# Minibinder interface with a Flavobacteriales NlpE-like protein

Target, an NlpE-like protein from Flavobacteriales: MIRTFTIIAFILSLNINAQISKCNAGHIGTFELDSEDYGILKIERTENSQIETNESMGFQASYDVVWIDDCHYELRNKKVIKGETRPDSKTTDIMKAEILKIEGSKVFLRLSSNFSDFITDCEITKIK

Starting minibinder: MSAREEVEEKAKELIDITMGGPESEEAREFRERLERLLSGEISEEVLEKIRSFLSELFSILMRVLLAMKRSQRISILENALEKIKEILEEGR

Predicted structure:
């Protein structure tokens, strides 16, 4: 009986920690960003990949997704599927994203990179 | 085309792309402010610093442009014009 209590308490401890994943809803799904002047960017993210499509601009690209922790991910190895490849792109380029908060369907991001000191915030809307 | 004219043309192109096209009122206003900033005598050394800054900014913008709202793009241009002003003031 004493061993049964110990095992149950340990299992409950693990479940509590799993429930604290505050950014998990932003990991996988379909999201959209309205650029206002350049149309809608549709983002389809799985655990390890992301496809971005902007039909208005005739643009589509994919990335590998690497999760650093619950709230930080990286986009690597950009491949342009449709549209022009930028001449200054390098295979070592990494876009970095921090999920700042999630409010309903809105995911608030901070974007940075390893190729510039530029940082910007954006919001994407989870569609499904 | 002179070095100054090349820098001015590239900066105007950057403004127009950032604002979604040259017909935008904000784009016109930024182009006019740029023209005023570049209206005086400018040394080749200072022009090269401005050109280098614009080249770096252009590269970053073209990667993130689709992820920004118009208000963020306006802020980027405000900061860019301020940086050009600083380069002009420092590079006497």
């Amino acid at each position: 009986m004493i061993r049964t209590f110990t095992i149950i308490a340990f299992i409950l401890s693990l479940n509590i920690n799993a429930q604290i994943s505050k950014c998990n809803a932003g990991h996988i799904g379909t999201f959209e960003l309205d650029s206002e002047d350049y149309g809608i960017l549709k983002i389809e993210r799985t655990e390890n990949s992301q496809i971005e499509t902007n039909e208005s601009m005739g643009f589509q690209a994919s990335y590998d997704v690497v999760w650093i922790d619950d709230c930080h991910y990286e986009l690597r190895n950009k491949k342009v599927i449709k549209g022009e490849t930028r001449p200054d792109s390098k295979t070592t380029d990494i876009m970095k994203a921090e999920i700042l908060k999630i409010e309903g369907s809105k995911v608030f991001l901070r974007l940075s990179s390893n190729f510039s000191d530029f940082i910007t915030d954006c919001e994407i809307t989870k569609i499904k | 085309m002179s070095a100054r004219e090349e820098v001015e043309e590239k900066a105007k192109e950057l403004i127009d792309i950032t604002m979604g096209g040259p017909e935008s009122e904000e784009a016109r206003e930024f182009r006019e402010r740029l023209e005023r900033l570049l209206s005086g005598e400018i040394s080749e050394e200072v022009l090269e610093k401005i050109r280098s800054f614009l080249s770096e900014l252009f590269s970053i913008l073209m990667r993130v442009l689709l992820a920004m709202k118009r208000s963020q793009r306006i802020s980027i241009l405000e900061n860019a014009l301020e940086k050009i002003k600083e380069i002009l003031e420092e590079g006497r």

All structures and binding outcomes here come from calculation, not experiment.

## Helix 3 and the target's Phe115 loop

The first variant has phenylalanine in place of Arg63, on binder helix 3, and is predicted to be beneficial. Arginine makes a salt bridge with target Asp93 and a hydrogen bond to the Asp88 backbone. Phenylalanine gives up both, stays against target Phe115 and adds Met95, suggesting that a ring suits this hydrophobic patch. The binder also shifts, gaining contacts with target Ser35, Tyr38 and Cys122 while losing polar links elsewhere. This variant becomes the reference, the best design so far, against which new changes are judged.

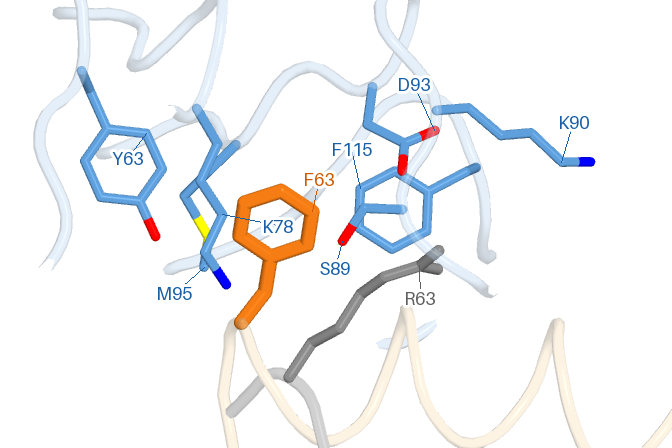
Phenylalanine (orange) in place of binder Arg63 (gray), with target residues including Asp93, Met95 and Phe115 in blue. In every panel, a dashed line is a polar contact in that particular model; the text follows the consensus of the predictions, so the two can differ.

Serine in place of Ile60 is favored by the calculation and carried forward. Isoleucine rests on target Phe115 and Ser116, whereas serine lies against Ser116 and Phe118, with a backbone hydrogen bond to Ser116. The smaller residue may let the helix settle closer: binder Ser59 regains a hydrogen bond to target Asp88, and binder Met68 reaches target Thr120.

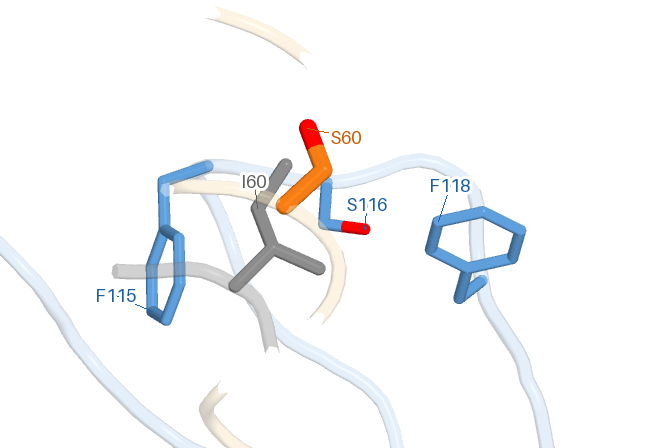
Serine in place of binder Ile60, beside target Phe115, Ser116 and Phe118.

## The target's acidic loop and the helix 3 face

Methionine in place of Arg73, on helix 4, is predicted to be strongly deleterious. Arginine forms salt bridges with target Glu36 and Asp37 and a hydrogen bond with Tyr38. Methionine, uncharged and unable to donate a side-chain hydrogen bond, finds no lasting partner. The reference keeps Arg73.

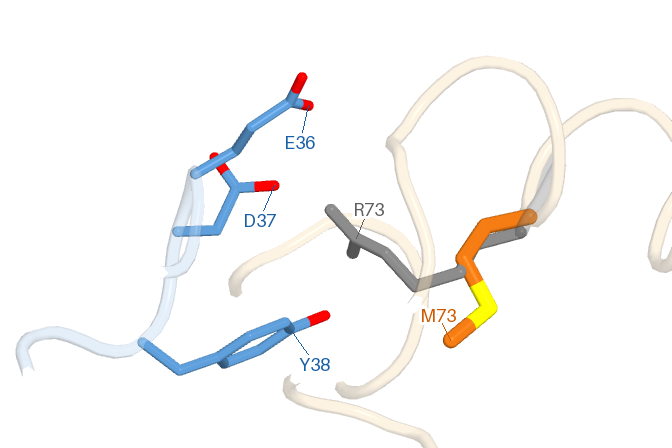
Methionine in place of binder Arg73, with target Glu36, Asp37 and Tyr38.

With arginine in place of Leu61, the design is inferior by the score. This helix 3 leucine leans on target Phe118, a contact arginine does not maintain, and binder Ser59 loses its bond to target Asp88. A nonpolar neighbor probably suits the aromatic ring better, and Leu61 stays.

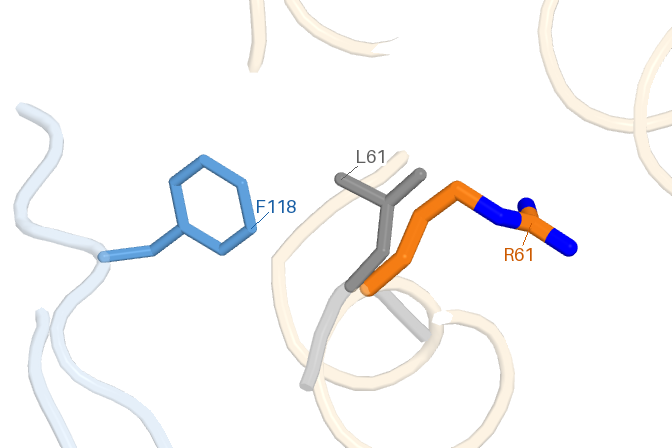
Arginine in place of binder Leu61, near target Phe118.

Leucine in place of Phe63, together with alanine in place of Lys69, is predicted to impair binding greatly. Leucine retains target Phe115 and reaches Lys78, but lets go of Met95, Ser112, Ser113 and Ser116. Alanine, in the loop after helix 3, loses the lysine's contact with target Glu36. Either loss could matter, and neither change is kept.

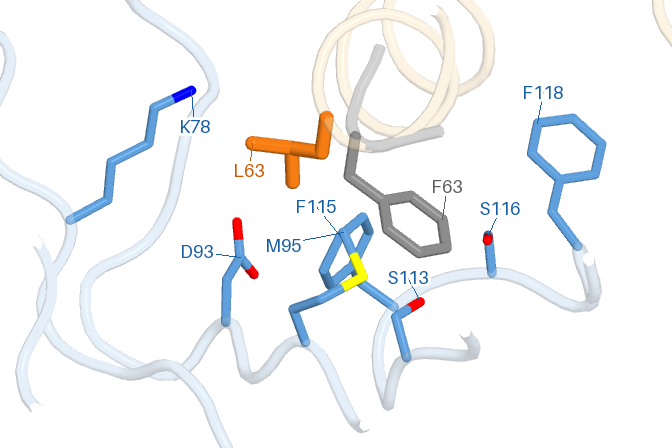
Leucine in place of binder Phe63, among target residues including Lys78, Met95 and Phe115.

A variant with isoleucine in place of Gly20, tryptophan in place of Leu57 and glutamate in place of Met62 is heavily disfavored by the calculation and dropped. Binder loop position 20 loses its backbone hydrogen bond to target Tyr38, and binder Arg70 its salt bridge to target Asp37. Tryptophan still meets target Phe118, and glutamate adds a salt bridge to target Lys78, apparently too little to compensate.

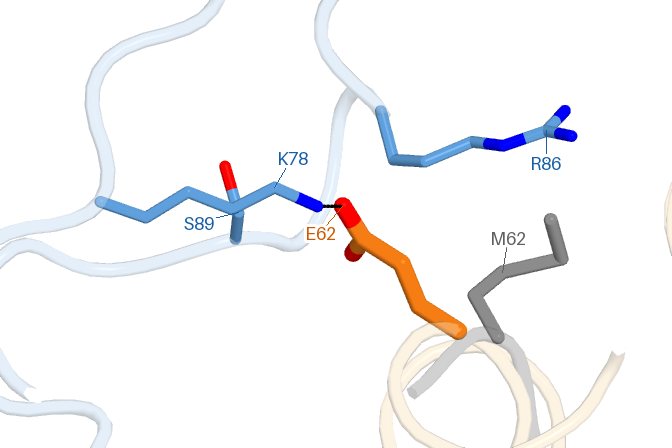
Glutamate in place of binder Met62, with target Lys78, Arg86 and Ser89.

Combining glutamate in place of Gly20, proline in place of Leu66 and asparagine in place of Arg73 is predicted to be very harmful, so the reference stands. All three original residues touch target Tyr38. The variant cannot be placed reliably on the target, leaving its contacts unknown, though removing the arginine's charge and putting proline in a helix are plausible costs.

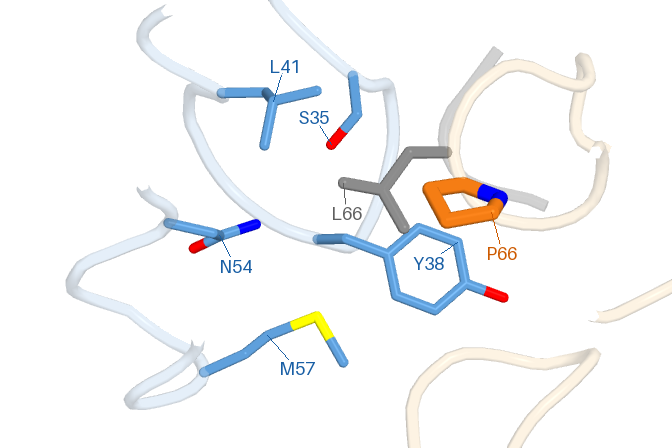
Proline in place of binder Leu66, overlaid on the reference pose near target Tyr38, Leu41 and Asn54.

Tyrosine in place of Lys69 is far inferior by the score and is discarded. Lysine lies against target Glu36, while tyrosine only grazes Glu36 and Glu123. Both target residues are acidic, so the lost positive charge may matter more than the modest contact suggests.

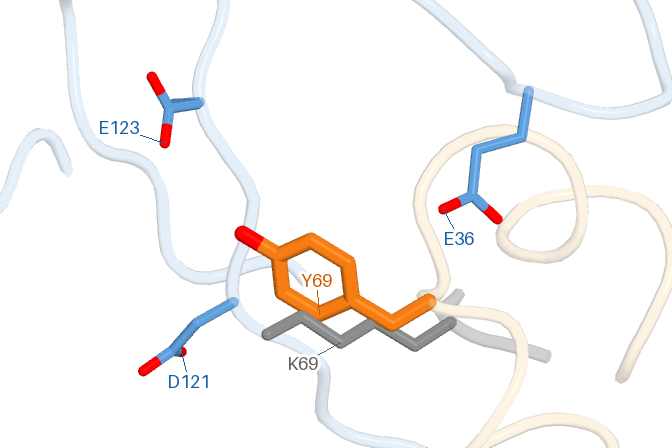
Tyrosine in place of binder Lys69, with target Glu36, Asp121 and Glu123.

Histidine in place of Arg70, on helix 4, is predicted to be deleterious. Arginine provides a salt bridge to target Asp37 and a backbone hydrogen bond to Glu36. Histidine, shorter and mostly uncharged, hardly reaches either, which likely explains the result. Arg70 remains.

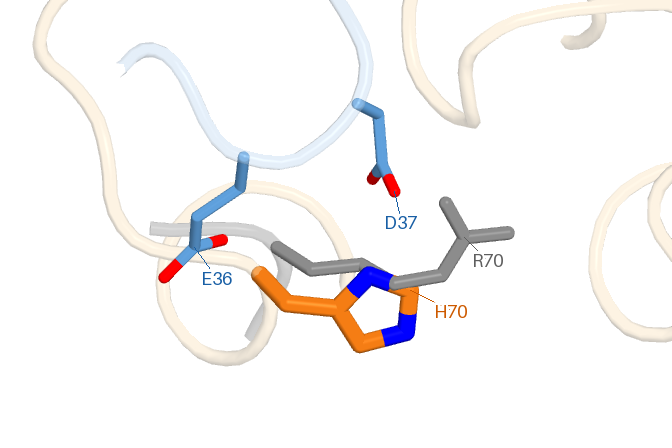
Histidine in place of binder Arg70, beside target Glu36 and Asp37.

Glutamate in place of Phe63, proline in place of Leu66 and leucine in place of Arg70 are jointly disfavored by the calculation and not adopted. Glutamate trades packing against target Met95 for polar bonds to target Lys78 and Tyr63. Proline loses close contact with target Tyr38 and Leu41, and leucine cannot pair with target Asp37. A pose survives here, so Pro66 alone probably does not explain the earlier failure to find one.

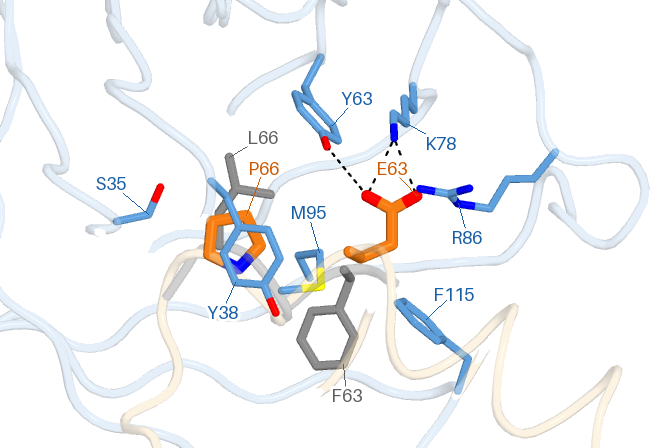
Glutamate and proline in place of binder Phe63 and Leu66, with target residues including Tyr38, Lys78 and Phe115.

## The target's strands and the rim around Tyr38

Aspartate in place of Ser60 with serine in place of Ala67 is predicted to impair binding, and the reference is unchanged. Aspartate remains against target Ser116 and Phe118 but lacks the backbone hydrogen bond, while serine touches target Cys122 as alanine does. Added polarity at these packed sites may be costly, although the two effects cannot be separated.

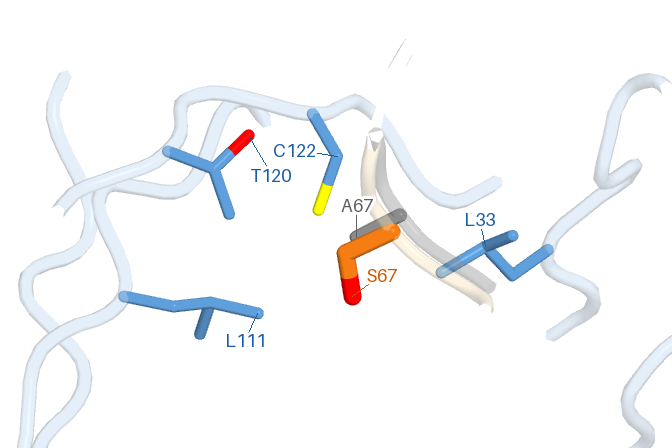
Serine in place of binder Ala67, with target Leu33, Leu111, Thr120 and Cys122.

Leucine in place of Val64 with tyrosine in place of Leu66 is superior by the score and becomes the reference. Valine meets only target Thr120, whereas leucine also reaches Leu111, Phe118 and Ile119. Tyrosine preserves contact with target Tyr38 and Leu41 and adds Asn54. Both larger side chains seem to fill space between helix 3 and the target, and the credit belongs to the pair.

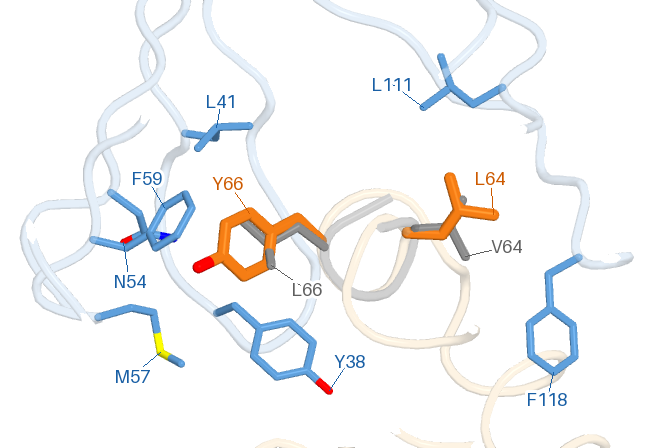
Leucine and tyrosine in place of binder Val64 and Leu66, with target residues including Tyr38, Asn54, Leu111 and Phe118.

Serine in place of Lys69 is predicted to be severely harmful and is set aside. Lysine only brushes target Glu36 in this reference, serine has no stable contact, and binder Ser60 loses its backbone bond to target Ser116. The contacts hardly account for so large an effect. Longer-range charge attraction would fit, since alanine, tyrosine and serine all remove it.

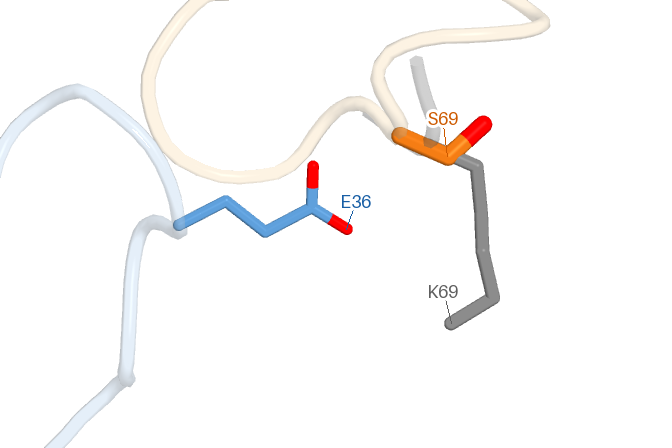
Serine in place of binder Lys69, near target Glu36.

Asparagine in place of Gly20, valine in place of Leu61 and leucine in place of Ile76 give a design far inferior by the score. Asparagine adds a hydrogen bond to the target Asp37 backbone, and leucine preserves contact with target Phe118, but binder positions 60 and 61 both lose that ring. New polar contacts may not make up for thinner packing. None of these changes is retained.

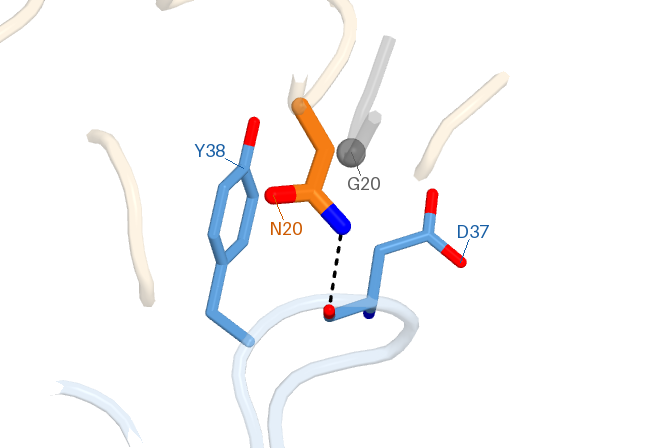
Asparagine in place of binder Gly20, beside target Asp37 and Tyr38.

Tyrosine in place of Leu65 is predicted to be neutral. Either residue rests against target Tyr38, so the larger ring finds no new partner. Contacts from binder Ser60 to target Ser116 and from binder Tyr66 to target Asn54 weaken or lapse without evident cost. The reference keeps leucine.

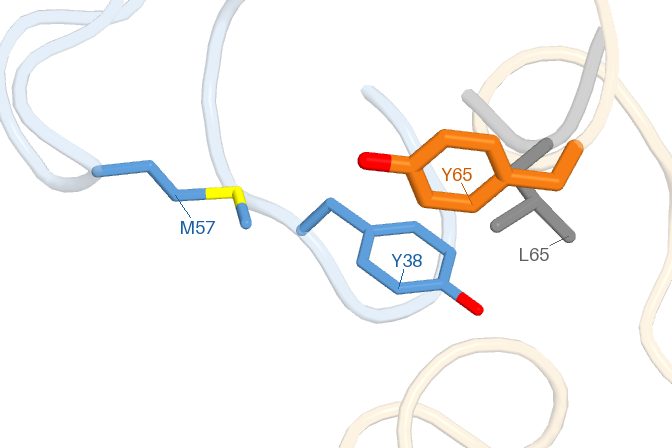
Tyrosine in place of binder Leu65, with target Tyr38 and Met57.

On helix 1, isoleucine in place of Met19 is predicted to be harmless, but brings no gain and is not carried forward. Both side chains merely skim target Asp37 and Tyr38, consistent with a peripheral position.

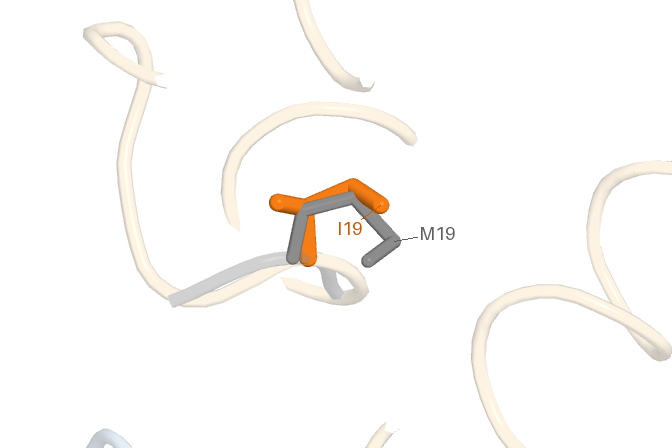
Isoleucine in place of binder Met19, with no target residue near enough to draw.

## The polar edges of the interface

Serine in place of Thr18, glutamate in place of Phe58 and glutamate in place of Ser59 are together predicted to be helpful, and all enter the reference. Position 18 keeps its backbone hydrogen bond to target Tyr38, and position 58 has no persistent contact before or after. Glu59 exchanges a hydrogen bond to target Asp88 for packing against Phe115, despite the nearby like charge of target Asp93. Binder Tyr66 also gains target Phe59, while binder Gly20 loses its bond to target Tyr38. These mixed contacts single out no cause.

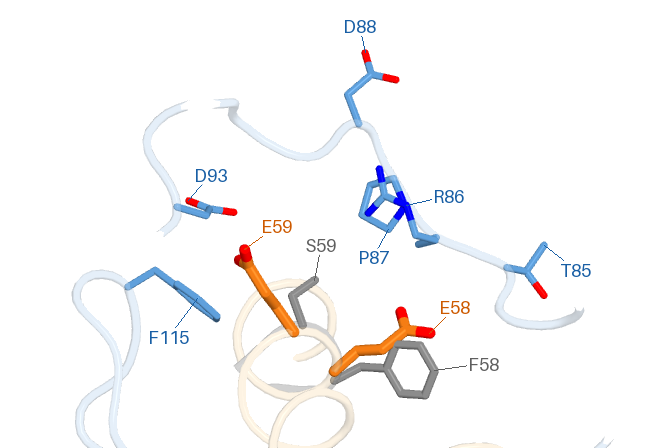
Glutamates in place of binder Phe58 and Ser59, with target residues including Arg86, Asp88, Asp93 and Phe115.

Glutamine in place of Met68 with tyrosine in place of Arg70 is strongly disfavored by the calculation and dropped. Glutamine still lies against target Thr120. Tyrosine keeps the backbone bond to target Glu36 but loses the Asp37 salt bridge, and binder Phe63 and Leu64 each shed some packing. Lost charge is a likely contributor, as in the other Arg70 variants.

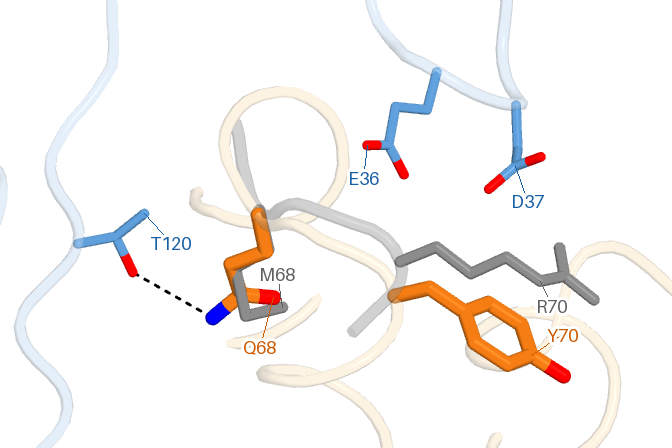
Glutamine and tyrosine in place of binder Met68 and Arg70, with target Glu36, Asp37 and Thr120.

## The whole interface

The best design carries Ser18, Glu58, Glu59, Ser60, Phe63, Leu64 and Tyr66. It is far superior to the start by the score, and its interface is predicted with confidence.

Final sequence: MSAREEVEEKAKELIDISMGGPESEEAREFRERLERLLSGEISEEVLEKIRSFLSELEESLMFLLYAMKRSQRISILENALEKIKEILEEGR

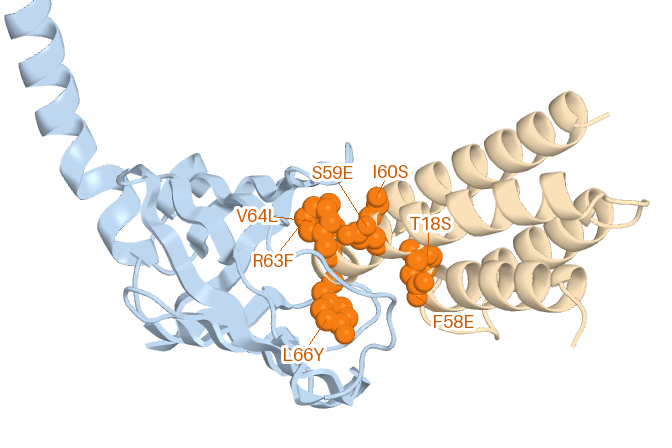
The final complex, with the target pale blue, the binder pale orange and side chains that differ from the start as orange spheres.

The predictions favor a largely hydrophobic face on binder helix 3: an aromatic ring at 63 against target Met95 and Phe115, leucines at 61 and 64 around target Phe118, and tyrosine at 66 beside target Tyr38 and Leu41. The choices at 64 and 66 are supported as a pair. Binder position 60 does best with a small, uncharged serine, while 19 and 65 tolerate the replacements tried.

Facing target Glu36 and Asp37, the predictions favor long, positively charged side chains at binder Lys69, Arg70 and Arg73. They argue against removing any of these charges or placing arginine at 61. On the weaker evidence of combined changes, they also discourage proline at 66, replacing Gly20, and giving up hydrophobic packing for new polar contacts.